Target, a DUF721 domain-containing protein from the Bacteroidota/Chlorobiota group: MLSGFKSIKEVFENEPKLRGIRSVVKESLAVYDFFIIFPEFKKAVIPQKVEKKRLFLKIENPVWRNELKFKETEIVKKINSHFKTEIIKWIKFIS

Starting design, an 81-residue minibinder: NEEEEEEEEEEEELLEELLAGASMSDFKRVAVLRMMRLVRREFIKLIKELIENGGSAEEVMEIIEEMYEFMEIFMEMANQQ

This is the structural model for those sequences.
């Protein structure tokens, strides 16, 4: 997995015509890697998608949803740090 | 094409529903399948733009070949789950 991600990243950085594809891959990997970044969120939070730098998190438990709303900035920072680039700016908490 | 756009929206909604209900191993596979669909959609947009700007059949085929290379990588990711 790590070597596969590195290979994809190398292609994107060297091909300007793939800018749109690069954006979609990075956003999709934020969902794919979500539970690597946050193993404590398994079975409580479902990442849905990234659109316009907004990560949509589906959280059915209202206690979890409310608690994580207070940690939005921390979650955003951890995701962007994992990828070493700004993938998201905000989180949309949905039920 | 509105009919194609409606089918893409229905497929996206299905994949989002599958993602929400998946076990951990299924979650990563569904996430990769969704990524494959989104990447293919972006490649199709690129191909259409290339054709509109006078791109040759050879240039279009090169982009299509790159798309299939990405799909192979993503399929391997999905199968590693």
């Amino acid at each position: 997995m790590l070597s596969g991600f590195k290979s994809i990243k190398e292609v994107f950085e060297n091909e300007p015509k793939l800018r749109g594809i690069r954006s979609v891959v990075k956003e999709s990997l934020a969902v794919y890697d979500f539970f690597i970044i946050f193993p404590e969120f398994k079975k409580a939070v479902i990442p849905q998608k990234v659109e316009k730098k907004r990560l949509f998190l589906k959280i059915e438990n209202p206690v979890w949803r409310n608690e994580l709303k207070f940690k939005e900035t921390e979650i955003v920072k951890k995701i962007n740090s994992h990828f070493k680039t700004e993938i998201i700016k905000w989180i949309k908490f949905i039920s | 094409n509105e009919e194609e756009e409606e089918e893409e929206e229905e497929e996206e909604e299905l994949l989002e529903e599958l993602l929400a209900g998946a076990s951990m191993s299924d979650f990563k596979r569904v996430a990769v399948l969704r990524m494959m669909r989104l990447v293919r959609r972006e490649f199709i947009k690129l191909i259409k733009e290339l054709i509109e700007n006078g791109g040759s059949a050879e240039e279009v085929m090169e982009i299509i070949e790159e798309m299939y290379e990405f799909m192979e990588i993503f399929m391997e990711m999905a199968n590693q789950q």

The site is largely helical, running from target I8, V11 and F12 through I21, V24 and V25 to V31, Y32 and F35. Loop residues K17 and L18 and a strand carrying I46, P47, Q48 and K49 flank it. The binder lays helix 2 along this surface from M24 to F43, helix 3 reaches target I8 and Y32, and E16 on helix 1 forms a salt bridge with target K49.

All structures and effects on binding here are computed, and none is measured. Each design is made from, and compared with, the best one so far, called the reference. Substitutions always refer to the binder.

F43->W is expected to hurt badly. F43, on helix 2, rests against target L18 and I21, and tryptophan keeps both partners. However, binder I63 loses target K17 and binder Q81 loses its hydrogen bond to target Y32, while binder E42 gains target G20. The larger ring may shift how the whole binder sits.

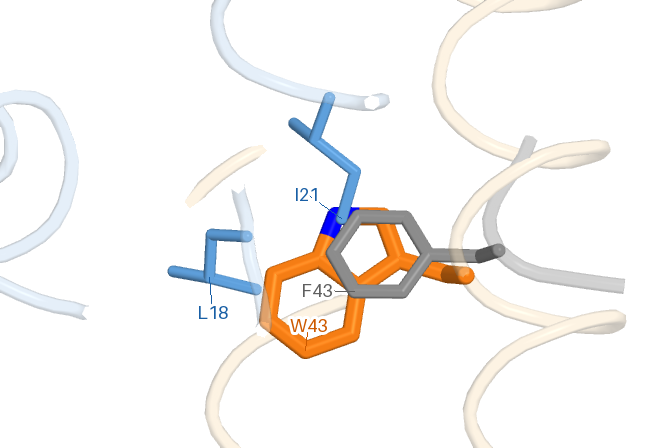
F43->W beside target L18 and I21, with the old side chain in gray, the new one in orange and target residues in blue. The close-ups each come from a single predicted structure, whose polar contacts are dashed; some don't hold up in repeat predictions, and the text doesn't count them.

K28->R is expected to make no real difference. Arginine retains this helix 2 position's contact with target Y32, adding a hydrogen bond to its backbone and a salt bridge with target D33. Binder E16 also gains a hydrogen bond to target Q48. Such polar contacts may only repay the cost of shedding water, and K28 stays.

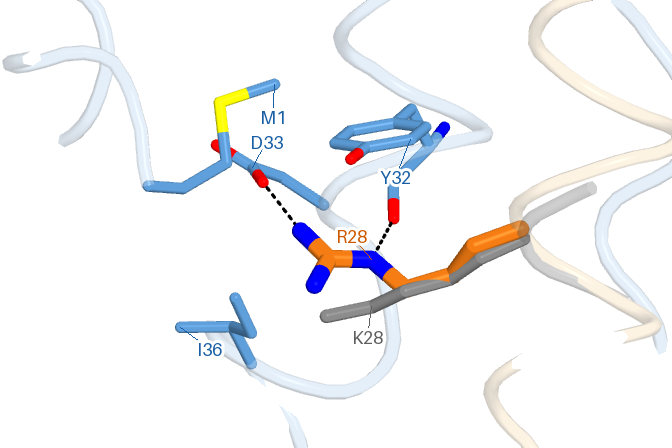
K28->R with target Y32, D33 and I36.

A20->R/R34->F is expected to hurt severely, and the binder can no longer be placed reliably. A20, on helix 1, lies just within reach of target I46, Q48 and K58, where arginine adds bulk and positive charge near a lysine. On helix 2, phenylalanine cannot make R34's hydrogen bond to the backbone of target Q48. Either could be responsible.

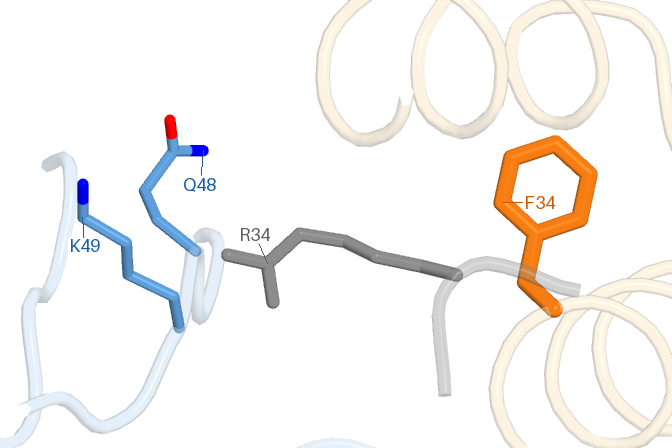
R34->F with target Q48 and K49.

Small as it is, V39->I is expected to hurt greatly. V39, on helix 2, only grazes target I21, V24 and V25, so an extra methyl group might seem to fill a gap. Instead the binding mode becomes uncertain. The old contacts do not explain this, though the space may be tighter than it looks.

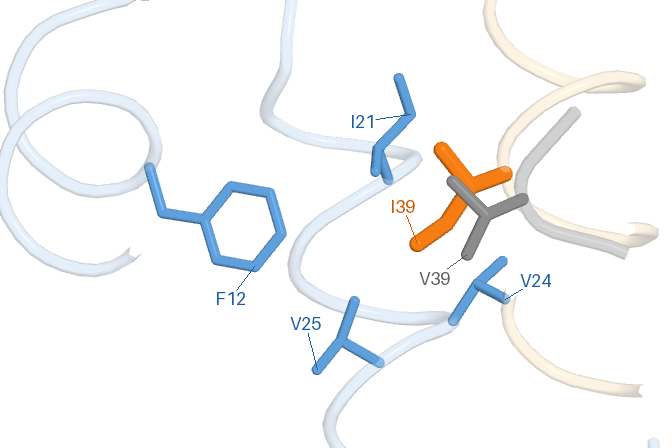
V39->I among target F12, I21, V24 and V25.

M35->H is also expected to hurt a great deal. M35 extends from the middle of helix 2 to target V25, S28 and L29, and with histidine no dependable complex emerges. A flexible, nonpolar chain probably fits this mostly greasy patch better than a rigid ring whose nitrogens need hydrogen-bond partners.

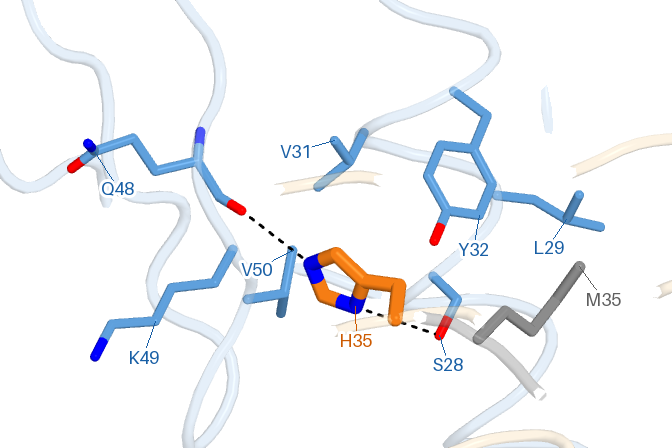
M35->H with target S28, L29, V31 and Y32.

Together, E16->Q/L38->V/M77->V are expected to hurt heavily, leaving the binder's position unresolved. Glutamine removes the charge that pairs with target K49. The valines shorten L38, which skims target V24 and S28, and M77, which reaches target Y32 from helix 3. Valine also favors helices less than either residue it replaces, but these effects cannot be separated.

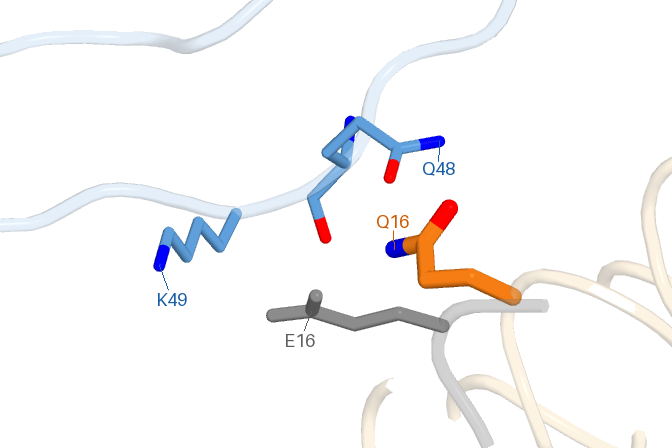
E16->Q near target Q48 and K49, with the variant laid onto the earlier design's pose.

F27->L/E42->Y/F43->L is expected to hurt sharply. In the reference, F27 lies against target V31, F35 and P47, E42 against target I21 and V24, and F43 against target L18 and I21. The variant has no trustworthy placement. Shrinking both phenylalanines while adding a ring at 42 plausibly spoils the fit at both ends of helix 2.

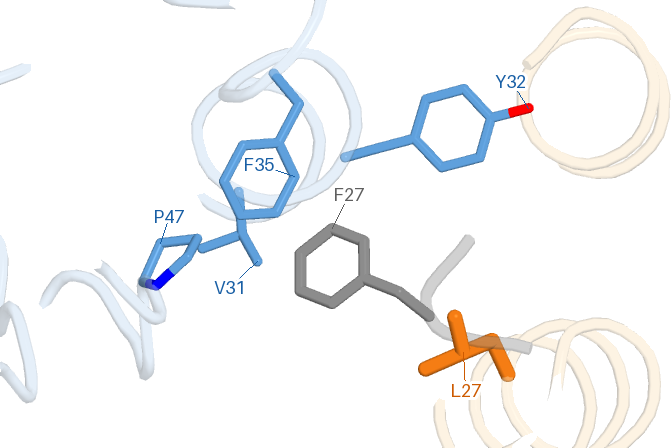
F27->L with target V31, Y32, F35 and P47, the variant laid onto the earlier design's pose.

With K28->I/M35->V/E66->W, the change is expected to hurt considerably, and the modelled docking is unreliable. Short, branched residues replace the long chains that reach target Y32 from K28 and target V25, S28 and L29 from M35. On helix 3, a bulky indole replaces a glutamate that just brushes target L18. Lost reach and crowding are both possible causes.

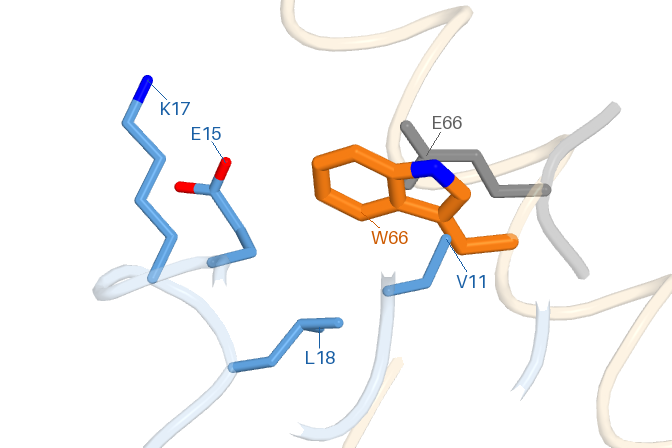
E66->W near target V11, E15, K17 and L18.

F27->Y/M35->Y/F43->V is expected to hurt badly, again without a credible bound structure. It adds a hydroxyl beside target V31, F35 and P47, puts a rigid ring against target V25, S28 and L29, and leaves less side chain to cover target L18 and I21. The result fits a preference for methionine at 35 without isolating it.

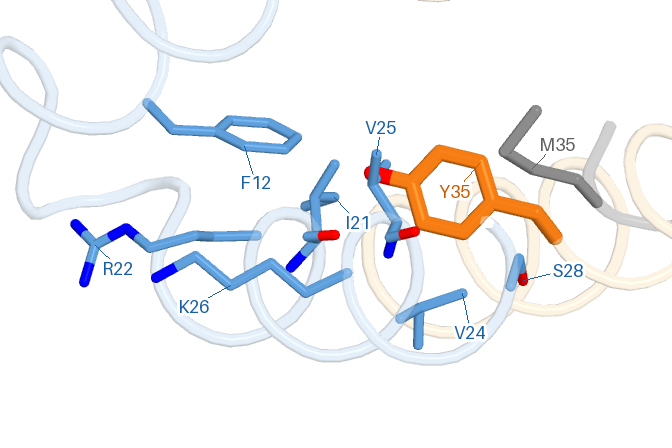
M35->Y near target I21, V24, V25 and S28, with the variant laid onto the earlier design's pose.

The combination L19->I/F70->Y/M77->F is expected to hurt severely, and its interface cannot be modelled with confidence. L19, on helix 1, makes only glancing contact with target V31, I46, P47 and Q48. On helix 3, F70 nestles among target I8, V11 and F12, and M77 meets target Y32. A hydroxyl in that nonpolar cluster could be costly, as could branching at 19 or a stiff ring at 77.

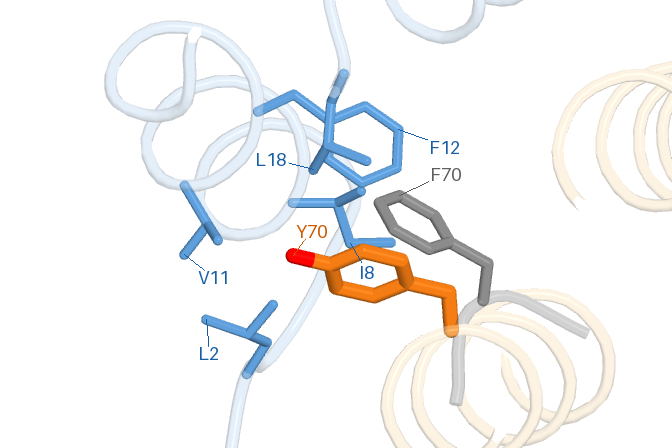
F70->Y among target I8, V11, F12 and L18.

On its own, F74->Y is expected to hurt greatly. F74, on helix 3, leans on target I8, whereas tyrosine loses that contact and only grazes target V25. The residues differ by just a hydroxyl, which suggests that this hydrophobic spot has no room or no partner for it.

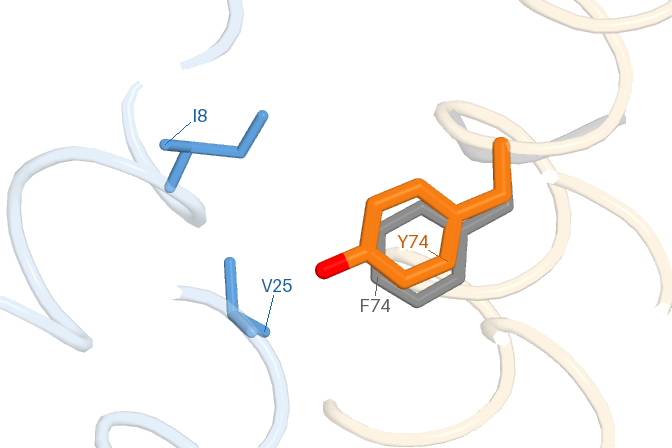
F74->Y with target I8 and V25.

F27->L/E42->D/E66->D is expected to hurt heavily, with no clear binding mode remaining. Leucine offers target V31, F35 and P47 less surface than phenylalanine does. The aspartates keep their charge but form helices less readily, and the one at 42 has less carbon chain to lay against target I21 and V24. F27->L has now appeared in two poor designs, though never alone.

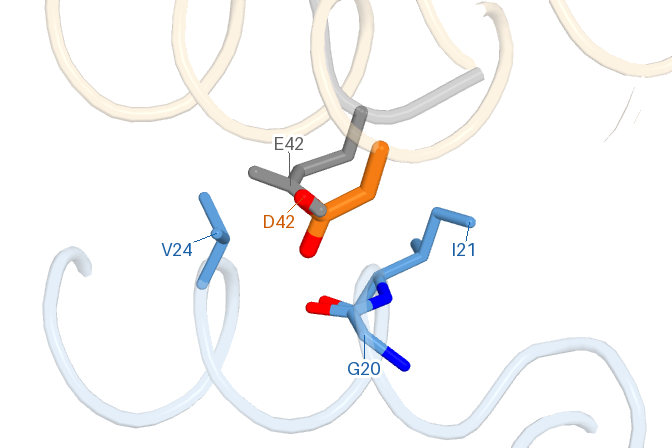
E42->D with target G20, I21 and V24, the variant laid onto the earlier design's pose.

L19->F is expected to hurt, though less drastically. Leucine sits loosely by target V31, I46, P47 and Q48, while phenylalanine presses against target F35, K42, K43 and I46. The contact is closer, but its changed partners suggest that the ring fits only by displacing helix 1. The starting design remains the reference.

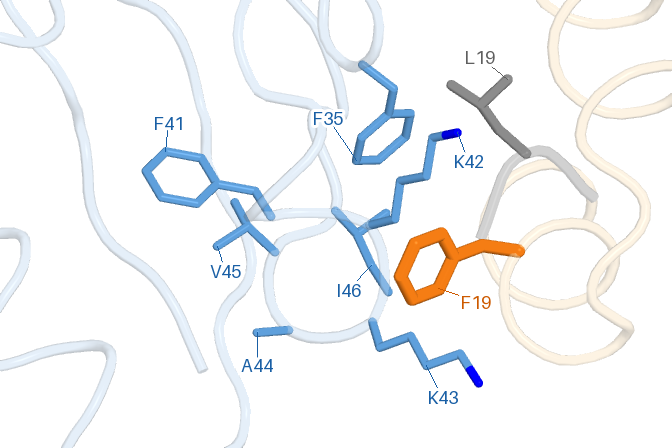
L19->F with target F35, K42, K43 and I46, the old binder laid onto the new pose.

A31->V/E69->Q is expected to help, and becomes the reference. On helix 2, valine keeps alanine's contact with target Y32 and also reaches the target's own V31. Position 69, on helix 3, has no steady target contact before or after. Binder V39 settles against target I21 and V24 and binder E42 gains target G20, although binder F70 loses target F12. Better filling at 31 is a plausible reason, but removing the charge at 69 may contribute.

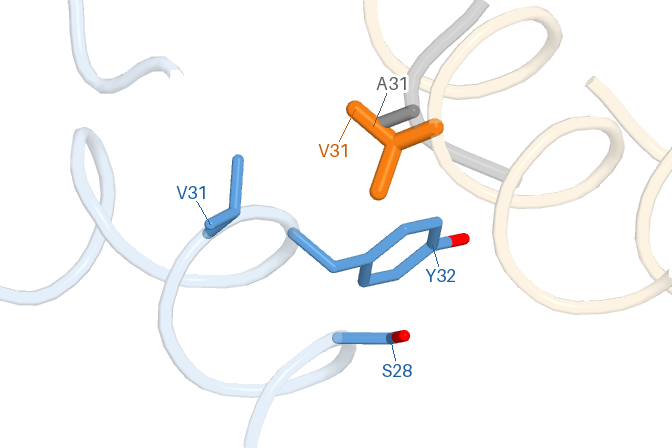
A31->V with target S28, V31 and Y32.

E66->I is expected to help as well, and is carried forward. Glutamate hovers at the edge of target K17 and L18, whereas isoleucine makes a hydrophobic contact with target V11. Binder Q69 now reaches target I8, and binder F70 trades target V11 for F12. Binder E42 and I63 lose target G20 and K17, respectively. A moderately sized nonpolar residue seems to suit this patch better than a carboxylate.

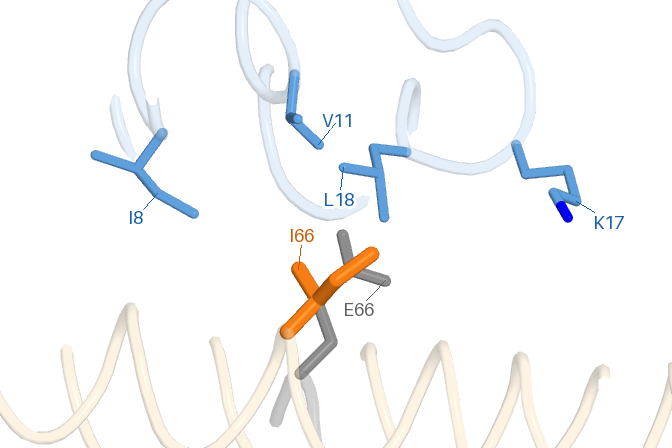
E66->I with target I8, V11, K17 and L18.

A22->Y/F43->I is expected to hurt. Tyrosine gives loop position 22 a new contact with target K43, but isoleucine at binder 43 holds only target I21 and lets go of L18. Binder E42 gains target G20 and binder F70 gains target I21, while binder Q69 loses target I8. Poorer coverage of L18 may be the cause, though the tyrosine cannot be ruled out. Neither substitution is kept.

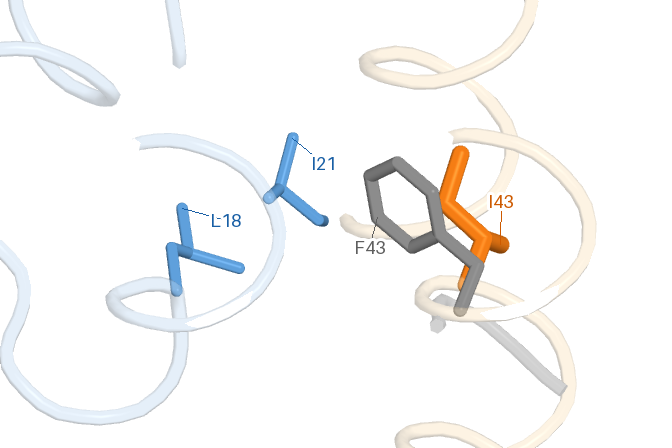
F43->I with target L18 and I21.

E12->L/L15->M/E72->A is expected to help, and this design takes over as the reference. On helix 1, leucine preserves position 12's contact with target Q48 without the charge. Methionine at 15 also lies against Q48, where leucine only skimmed target P47. Position 72, on helix 3, has no lasting target contact either way. A broader nonpolar face toward the strand may explain the gain, but no single substitution can be credited.

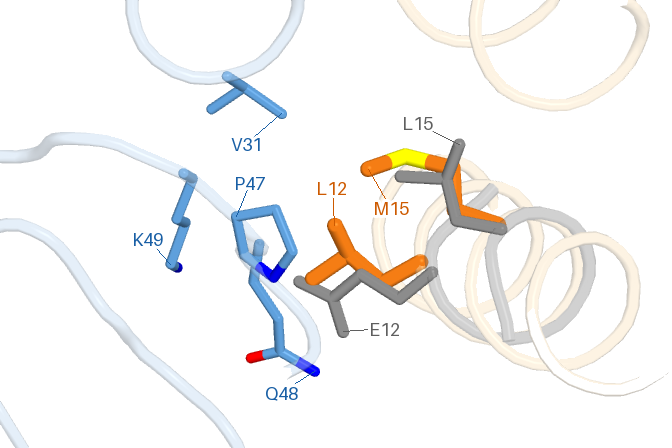
L15->M and E12->L with target V31, P47, Q48 and K49.

M24->L/K28->R/L50->M is expected to leave binding about the same, so the reference stands. Leucine at 24 keeps target F35 but no longer reaches target K42, and binder F27 picks up target P47. Position 50 makes no steady contact with the target. Arginine again adds a hydrogen bond to the backbone of target Y32 and a salt bridge with target D33, and again the design is no better overall.

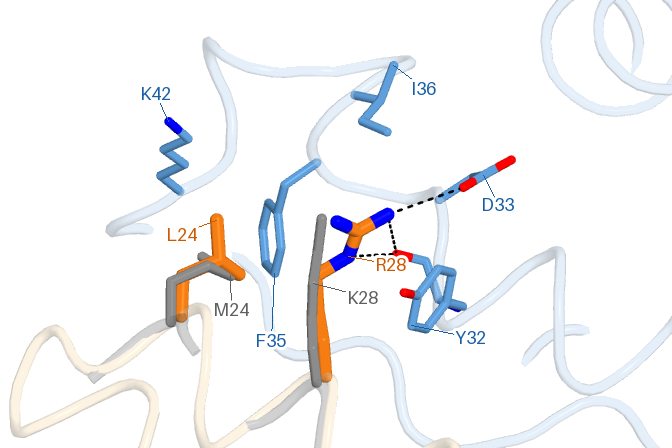
K28->R and M24->L with target Y32, D33, F35, I36 and K42.

L38->P/F43->N/I66->R is expected to hurt badly, and the binder's placement becomes uncertain. Proline replaces a leucine that now rests on target V24, and is likely to distort helix 2. Asparagine puts a small polar group against target L18 and I21. Arginine brings charge to position 66, which in this reference lightly touches target I8, V11 and L18. Any of these could be damaging.

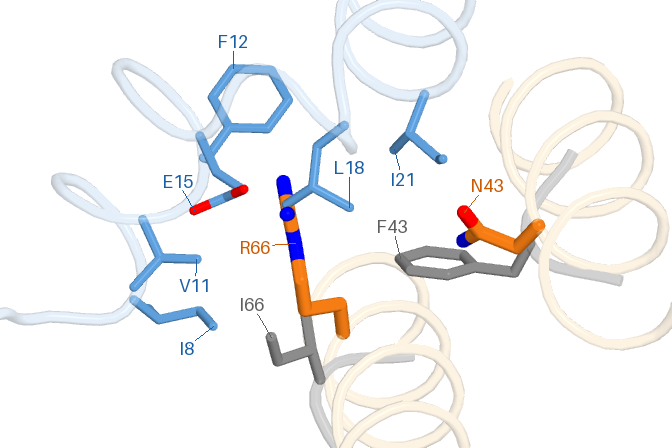
I66->R and F43->N near target I8, V11, L18 and I21, with the variant laid onto the earlier design's pose.

The best design overall carries E12->L/L15->M/A31->V/E66->I/E69->Q/E72->A. It is expected to bind far better than the start, and its modelled interface is confident.

Final design: NEEEEEEEEEELELMEELLAGASMSDFKRVVVLRMMRLVRREFIKLIKELIENGGSAEEVMEIIEIMYQFMAIFMEMANQQ

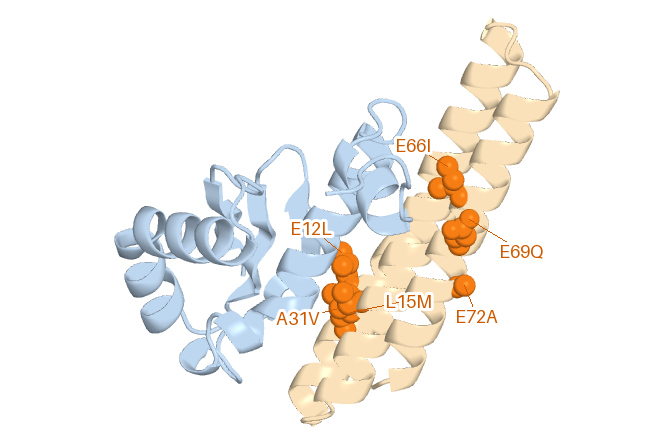
The whole final complex, with the target in pale blue, the binder in pale orange and side chains that differ from the start as orange spheres.

For this target, the predictions favor a closely fitted, mostly nonpolar face on helix 2. Binder M24 and F27 cover target F35, and binder K28, V31 and V32 gather around target Y32. Further along, the preferences are flexible methionine at 35 against target V25 and S28, valine at 39 against target V24, and phenylalanine at 43 across target L18 and I21. Helix 3 supplies phenylalanines at 70 and 74 for target I8, F12 and V25, with M77 and Q81 meeting target Y32.

The predicted gains come from modest changes around this core: isoleucine at 66 and, as parts of combined changes, valine at 31 and leucine and methionine at 12 and 15 beside target Q48. In the final model, binder E8 and E16 form salt bridges with target K49 and K58, although they also lie near the like charges of target E51 and E60.

The predictions argue against extra bulk at binder positions 19, 39 and 43, histidine at 35 and a hydroxyl on the ring at 74. Smaller residues at 27, 35 and 43 also fare poorly, though only combinations test them. An added salt bridge from position 28 to target D33 brings no expected benefit.